# Substitutions in an antibody Fv against a Nitrososphaera dodecin domain-containing protein

The target was a dodecin domain-containing protein from Nitrososphaera, or possibly one domain of it: MVFKYIDILGESTKSFEDAVQNAITETAKTVKDIRTAEVMKMNAIVNSDKIVEYQAVVRVAFRVRRKEG

Its site lay mainly on β-strands, where hydrophobic side chains sat among polar and charged ones, and extended onto a loop and a helix.

The binder began as this Fv: VH: EVQLLESGGGLVQPGGSLRLSCAASGFTISDYIFSWVRQAPGKGLEWVSSIYVMIDSIYYADSVKGRFTISRDNSKNTLYLQMNSLRAEDTAVYYCARRPFFTNWNSKQPEVWGQGTTVTVSS VL: QAVLTQPASLSASPGASASLTCTLRSGINVGDYYIYWYQQKPGSPPQYLLRYLSDSVKQQGSGVPSRFSGSKDASANAGILLISGLQSEDEADYYCMIRLDYRKVFGGGTKLTVL

Predicted complex (target, then binder):
């Protein structure tokens, strides 16, 4: 059984969870059978003591080979 | 100092190919996102392609998918746009632009643009 | 339907104000996006002016005069570039842009004439 990975930058003005979900959603447009999303790095962009943007580098793992049954 | 220099534009027949270069100086390309943006004569700006160099994530506009390929050569600090199966509607000035991979809110120049290179597709 | 719609042209007198709109397609909420604004003069690449998410989250570009400002009209689902105290040098093409699904999406541009 083979897994492949793609790395993608998720971004959001709302939260880290939303940033990760956006990365997964974009990956799902071209890839089936997503199994895991490993957050490699998180970064909060700050202006005047407020978070203005959330970023997450996400490694999305998916299966490229069908299993019987 | 930071500079982007596009080259490789020219006159080509429909169906032909060209490779554009975007040579970067004053910084290392690995920490940046690069975009090709084109502008047809008398028309507005159209995004063509982006590469997130750090993670090799690549995106294309629907109008160029399957015909254009963005790539990079870290040793030459240069981005490329290979354009195949060129059409008259690909005639434009092609700009290379960069932004940081991680947003830098304090930057008052979130994007740096080159001067452009002109591609003309005609018989 | 275009993602971003800008009027093709706008004219205003020197010293007056110009309000340039950038309307987002139905289903894309202006409140969720930074609206980027660019100025382009003939023969030159676009120049970043400012980006605007909200009154507390905005940034003016380096060297951009304070008479340029951003805002939003939520009821019209639009970003707005306001240029007050118009000068002849403000005559240019103006583009809005958002980042949508890993794409840069530009409006069609507005040609501002100062007359």
């Amino acid at each position: 059984m083979v897994f492949k990975y793609i790395d993608i930058l998720g971004e959001s003005t709302k939260s880290f969870e939303d940033a990760v979900q956006n990365a997964i959603t974009e990956t799902a447009k071209t890839v089936k059978d997503i199994r895991t999303a490993e957050v490699m790095k998180m970064n909060a962009i700050v202006n005047s003591d407020k978070i203005v943007e959330y970023q997450a580098v996400v490694r999305v793992a998916f299966r490229v080979r069908r299993k019987e049954g | 100092e930071v500079q982007l220099l596009e080259s490789g534009g020219g006159l080509v027949q429909p169906g032909g190919s060209l490779r554009l270069s975007c040579a970067a100086s004053g910084f290392t390309i690995s920490d940046y996102i690069f975009s090709w943006v084109r502008q047809a004569p008398g028309k507005g700006l159209e995004w063509v392609s982006s590469i997130y160099v750090m993670i090799d994530s690549i995106y294309y506009a629907d109008s160029v998918k399957g015909r254009f390929t963005i790539s990079r050569d870290n040793s030459k600090n240069t981005l490329y746009l290979q354009m195949n199966s060129l059409r008259a509607e690909d005639t434009a000035v092609y700009y290379c632009a960069r932004r940081p991979f991680f947003t830098n809110w304090n930057s008052k120049q979130p994007e740096v643009w080159g001067q452009g290179t002109t591609v003309t597709v005609s018989s | 339907q275009a993602v971003l719609t800008q009027p093709a042209s706008l004219s205003a007198s020197p010293g007056a104000s110009a309000s340039l709109t950038c309307t987002l397609r139905s289903g894309i909420n202006v409140g969720d996006y930074y609206i980027y604004w660019y100025q382009q003069k003939p023969g030159s690449p676009p120049q970043y002016l400012l980006r605007y998410l909200s009154d507390s989250v905005k940034q003016q570009g380096s060297g951009v005069p304070s008479r340029f400002s951003g805002s939003k009209d939520a009821s019209a689902n639009a970003g707005i570039l306001l240029i007050s105290g118009l000068q002849s040098e403000d005559e240019a093409d103006y583009y809005c842009m958002i980042r949508l699904d890993y794409r840069k999406v530009f409006g069609g541009g507005t040609k501002l004439t100062v007359l």

Every structure and outcome here was computed, and none was measured. Binder residues are marked heavy or light and numbered sequentially along each chain. Each design was made from the running best and compared with it.

## Heavy Y52G + light Y102F

This pair was predicted to bind worse than the starting design. Both tyrosines had rested against target L9, and light Y102 also hydrogen-bonded to its backbone. The variant could not be placed reliably, so the cost of losing a ring or a hydroxyl remained uncertain.

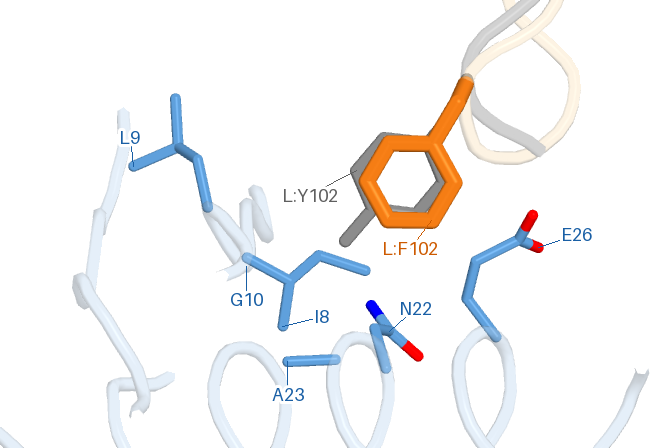
Light Y102F overlaid on the earlier pose near target I8, L9 and E26, with the old side chain gray, the new one orange and target residues blue. In every panel, a dashed line is a polar contact in that particular model; the discussion ignores those that don't recur across predictions.

## Heavy I55F + S57H + F102Q + T103M

These four substitutions ranked worse and gave no dependable pose. Heavy I55 had covered target D7 to L9, heavy S57 had grazed D7, and heavy F102 had met K41, N43 and V57. Methionine also lacked the hydroxyl of heavy T103, which had hydrogen-bonded to target E53 and Q55.

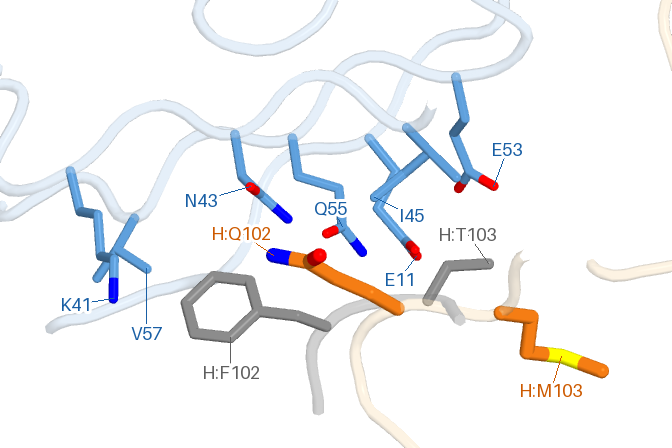
Heavy F102Q + T103M overlaid on the earlier pose near target K41, N43, E53 and Q55.

## Heavy T103I + light L100D

The modelled interaction got weaker, and its geometry was unresolved. Isoleucine could not make the side-chain hydrogen bonds of heavy T103. Light L100 had no steady target contact, although a new charge there may also have mattered.

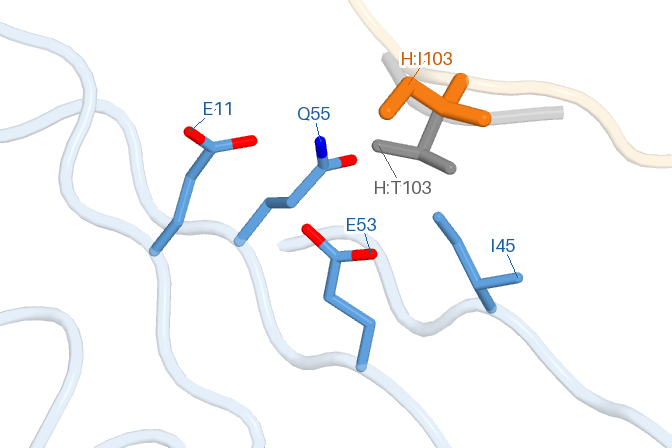
Heavy T103I beside target I45, E53 and Q55.

## Heavy F101V + T103G + light L100R + D101S

This design was predicted to bind far better and became the running best. In CDR-H3, heavy V101 kept the contact with target L9 and added a backbone hydrogen bond to Q55. Heavy G103 gave up threonine's hydrogen bonds and only brushed target I45. In CDR-L3, light S101 lost a salt bridge to target K29 but lay against E26 without aspartate's repulsion. Light R100 made no lasting contact.

Elsewhere, heavy S57, Y59 and F102 gained contacts, while heavy I55 and W105 lost some. Smaller side chains may have let CDR-H3 settle against the strands, but no substitution could be credited alone.

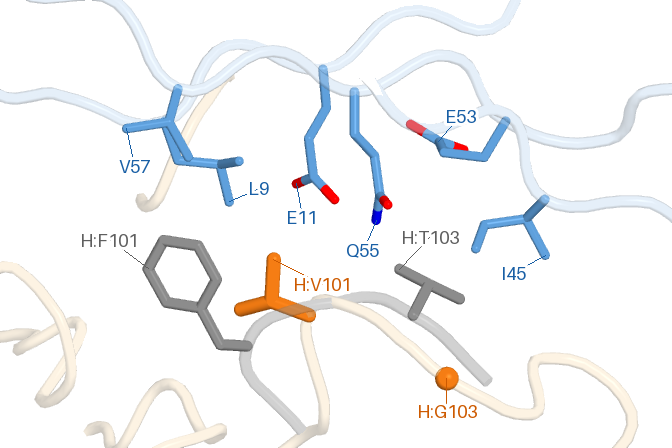
Heavy F101V + T103G beside target L9, I45 and Q55.

## Heavy V101P + light R99N

The pair ranked far worse, with no trustworthy placement. Proline has no backbone NH and may have disrupted the hydrogen bond to target Q55. Light R99 had only skimmed target E53, though its positive charge was lost too.

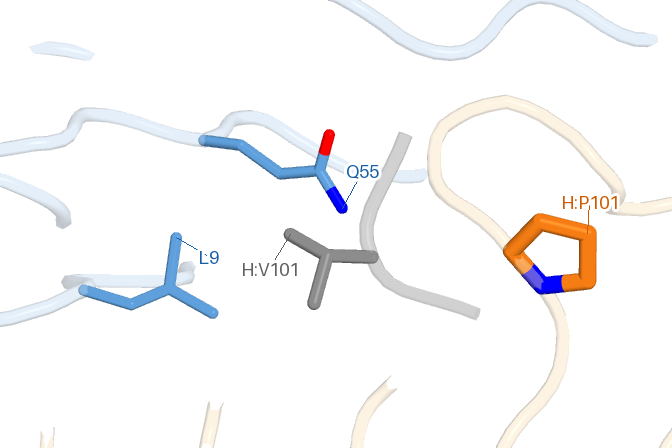
Heavy V101P overlaid on the earlier pose near target L9 and Q55.

## Heavy I33L + P100E

The modelled interaction got stronger, and both substitutions were carried forward. The contacts did not explain this: heavy position 33 still only grazed target L9, and neither residue at heavy position 100 engaged the target steadily.

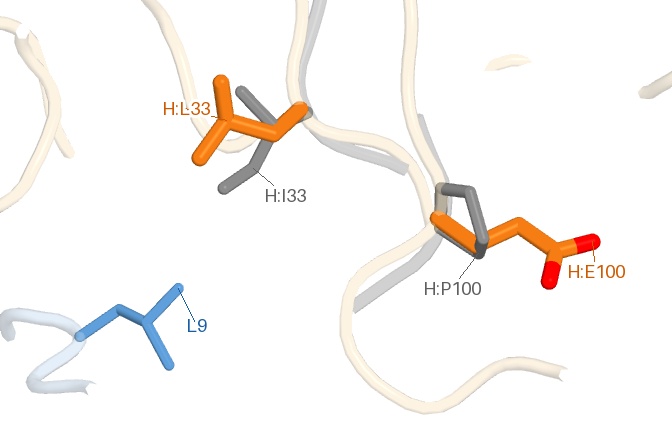
Heavy I33L + P100E with target L9.

## Heavy V101F + light S101D

Restoring these two starting residues made predicted binding far worse and left the pose uncertain. Phenylalanine may have displaced the backbone from target Q55, while aspartate probably brought negative charge back beside target E26.

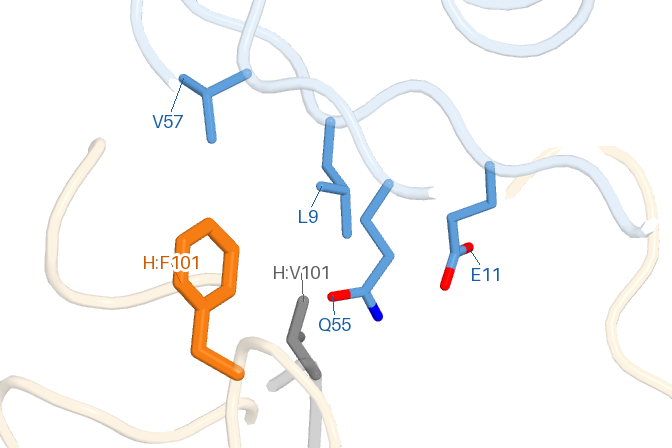
Heavy V101F beside target L9, Q55 and V57.

## Heavy V101I + light Y33T

This design ranked worse. Heavy I101, β-branched like valine, preserved both the packing on target L9 and the backbone bond to Q55. Light T33 lost tyrosine's faint contact with target T13. These small differences did not clearly account for the decline.

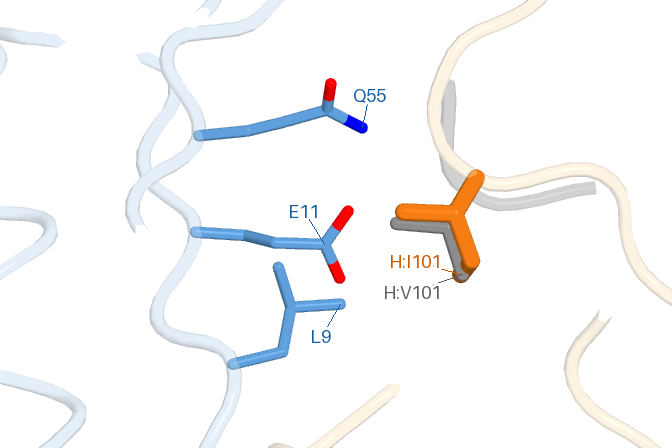
Heavy V101I beside target L9, E11 and Q55.

## Heavy G103K + light D32S

The modelled interaction became far weaker, and no reliable complex emerged. Serine could not keep the salt bridge from light D32 to target K14, and lysine may have crowded the space between heavy G103 and target I45.

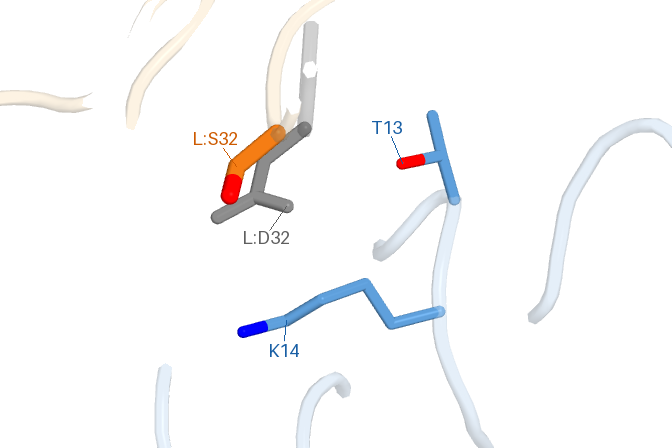
Light D32S overlaid on the earlier pose near target T13 and K14.

## Light V57W + R103H

The Fv was predicted to bind far worse. In CDR-L2, light W57 kept the contact with target V52 and reached N47, which lost its hydrogen bond from heavy N106. Light H103 touched target E26 without arginine's salt bridge. The lost polar interactions plausibly outweighed the added packing.

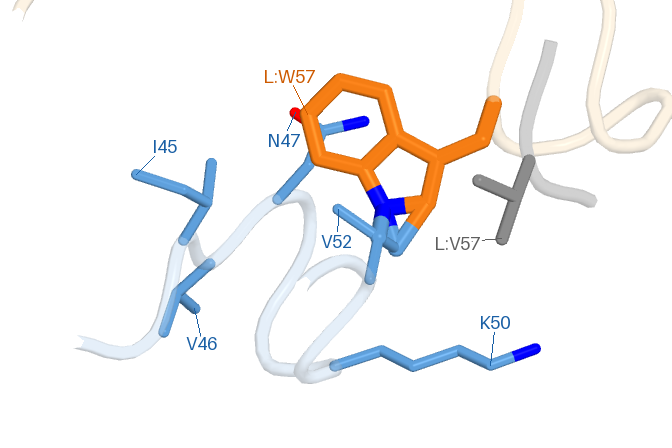
Light V57W beside target N47, K50 and V52.

## Heavy Y52L + F102M

Replacing both aromatic residues gave a design that ranked worse. Heavy L52 still met target L9, but heavy M102 held only N43, losing K41 and Q55. Heavy I55 also lost target V57. A broad ring may have covered the strands better than a flexible chain.

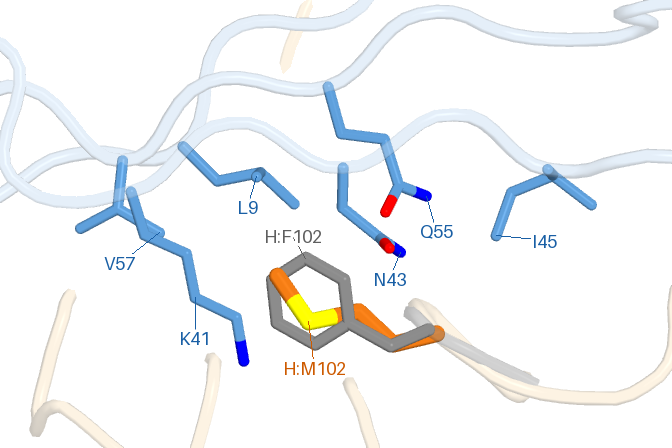
Heavy F102M beside target K41, N43 and Q55.

## Heavy V101L + light S101K

This variant ranked far worse and could not be positioned with confidence. Leucine may have fitted poorly where valine met target L9 and Q55. Lysine, although opposite in charge to target E26, may have been too long to replace serine there.

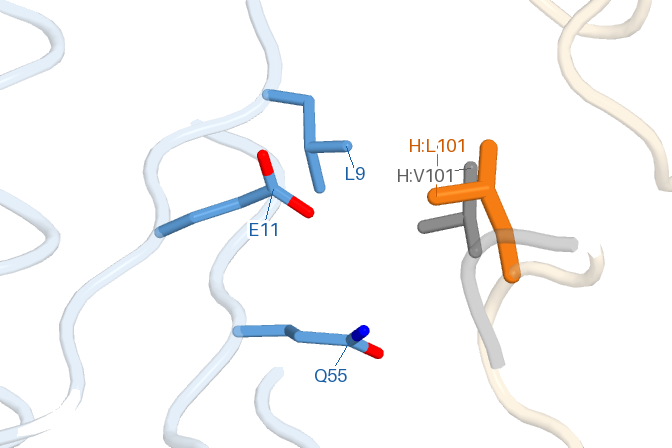
Heavy V101L beside target L9, E11 and Q55.

## Heavy Y52G + G103A + light Y34M + L53R

Together these made the modelled interaction far weaker. Heavy Y52 had contacted target L9, and heavy G103 had lain near I45. Both light residues had pressed against target T13, with light Y34 also bonding to the target V52 backbone. Without a credible pose, the loss could not be traced.

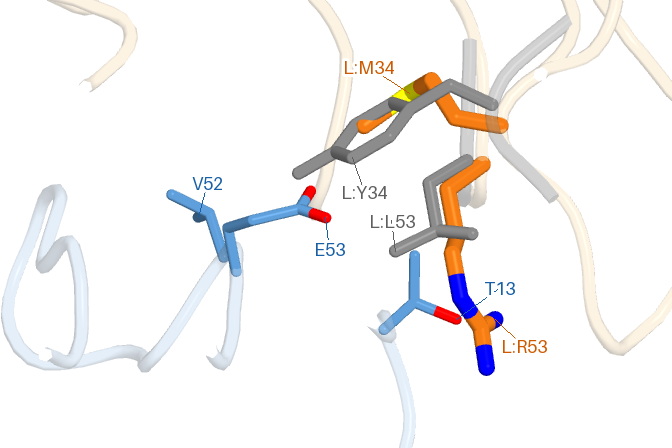
Light Y34M + L53R overlaid on the earlier pose near target T13, V52 and E53.

## Light D32Q + Y102M

Predicted binding was essentially unchanged, and the running best stood. Light Q32 stayed against target T13 and K14 but lost the salt bridge. Light M102 spread across target L9 to E11 and E26, giving up its bond to the L9 backbone, which heavy S57 and Y59 now engaged. Gains and losses may have cancelled.

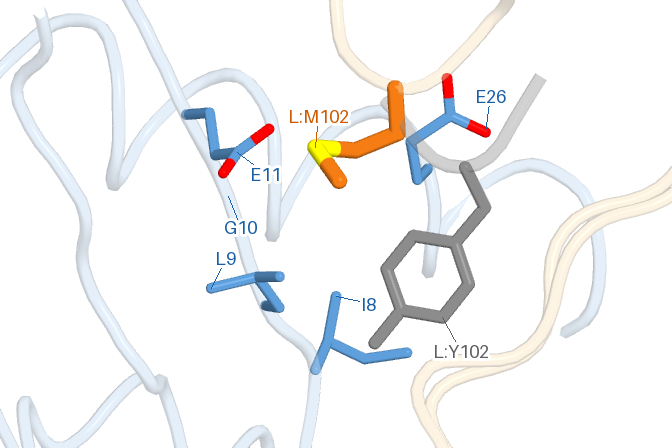
Light Y102M beside target L9, G10, E11 and E26.

## Heavy F102Q + light S101K

The design was predicted to bind far worse, and its contacts could not be established. Glutamine removed the ring that had spanned target K41, N43 and Q55, while lysine again replaced the small residue beside target E26. Either could have been responsible.

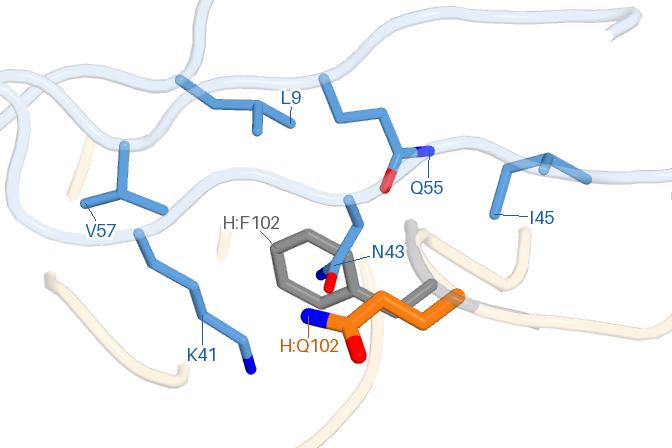
Heavy F102Q beside target K41, N43 and Q55.

## Heavy S57K + light L53Q

This combination ranked far worse and had no well-defined pose. In CDR-H2, heavy S57 had hydrogen-bonded to the target D7 backbone, perhaps at too close a range for lysine. Glutamine put a polar group where light L53 had leaned on target T13.

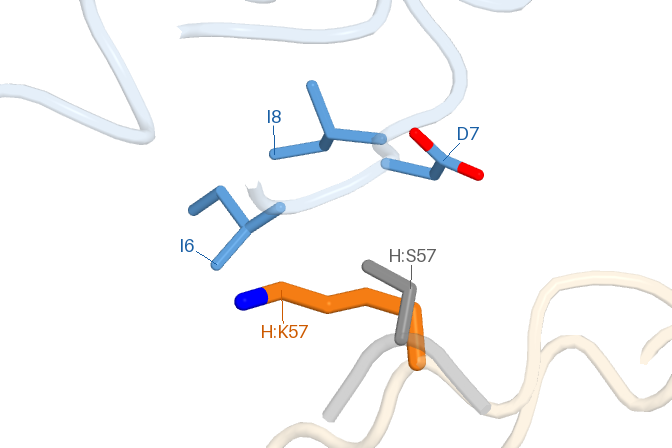
Heavy S57K beside target I6, D7 and I8.

## Light Y34F + R100N

The modelled interaction grew stronger, and the pair was kept. In CDR-L1, light F34 stayed on target T13 but lost the hydrogen bond to the V52 backbone. Light N100 hydrogen-bonded to target E26, where arginine had made no steady contact.

Nearby, light R99 gained a salt bridge to target E11, and light S101 shifted from target E26 to L9, bonding to its backbone. Heavy S57 and N106 lost hydrogen bonds. A better-seated CDR-L3 was a plausible explanation, though neither substitution was tested alone.

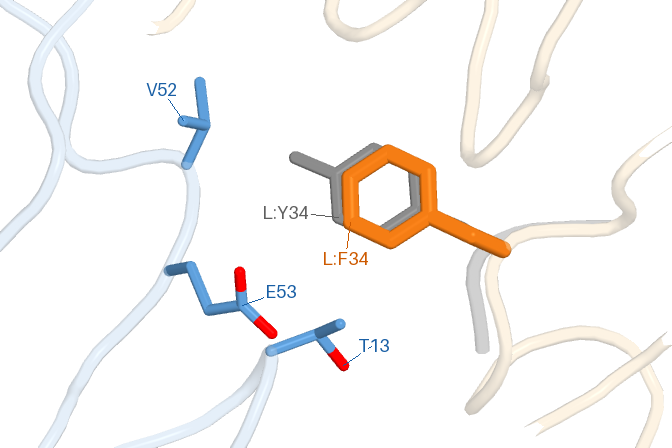
Light Y34F beside target T13, V52 and E53.

## The final design and the target's preferences

The best design overall carried heavy I33L + P100E + F101V + T103G and light Y34F + L100N + D101S: VH: EVQLLESGGGLVQPGGSLRLSCAASGFTISDYLFSWVRQAPGKGLEWVSSIYVMIDSIYYADSVKGRFTISRDNSKNTLYLQMNSLRAEDTAVYYCARREVFGNWNSKQPEVWGQGTTVTVSS VL: QAVLTQPASLSASPGASASLTCTLRSGINVGDYFIYWYQQKPGSPPQYLLRYLSDSVKQQGSGVPSRFSGSKDASANAGILLISGLQSEDEADYYCMIRNSYRKVFGGGTKLTVL

It ranked far better than the start, and its interface was predicted with moderate confidence.

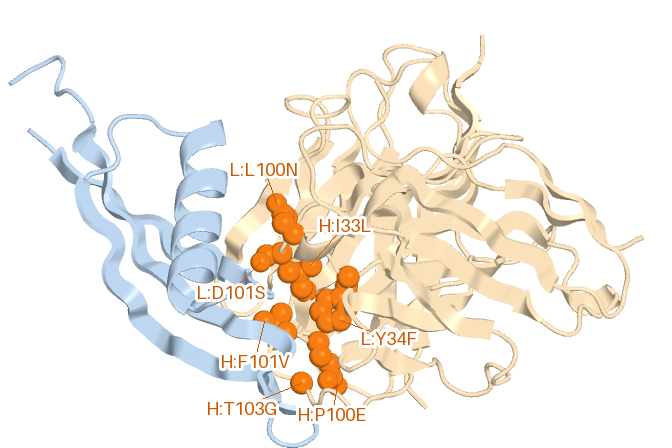
The final complex, with the target pale blue, the binder pale orange and side chains that differ from the start as orange spheres.

Because substitutions always came in groups, preferences at single positions remained inferences. Over the strands, the predictions favored compact, β-branched valine at heavy 101 against target L9 and Q55, an aromatic ring at heavy 102, and glycine at heavy 103. Heavy Y52, I55 and Y59 and light Y102 packed around target I8 and L9. Further hydrophobic contacts came from heavy W105 and light V57 at target V52, and from light F34 and L53 at target T13.

Near the acidic target E11 and E26, the predictions favored arginines at light 99 and 103 and small, neutral hydrogen-bonding residues at light 100 and 101, with heavy R99 also pairing with E11. They disfavored designs with proline or larger residues at heavy 101, no ring at heavy 102, added bulk at heavy 57, heavy 103 or light 57, or a charge of either sign at light 101.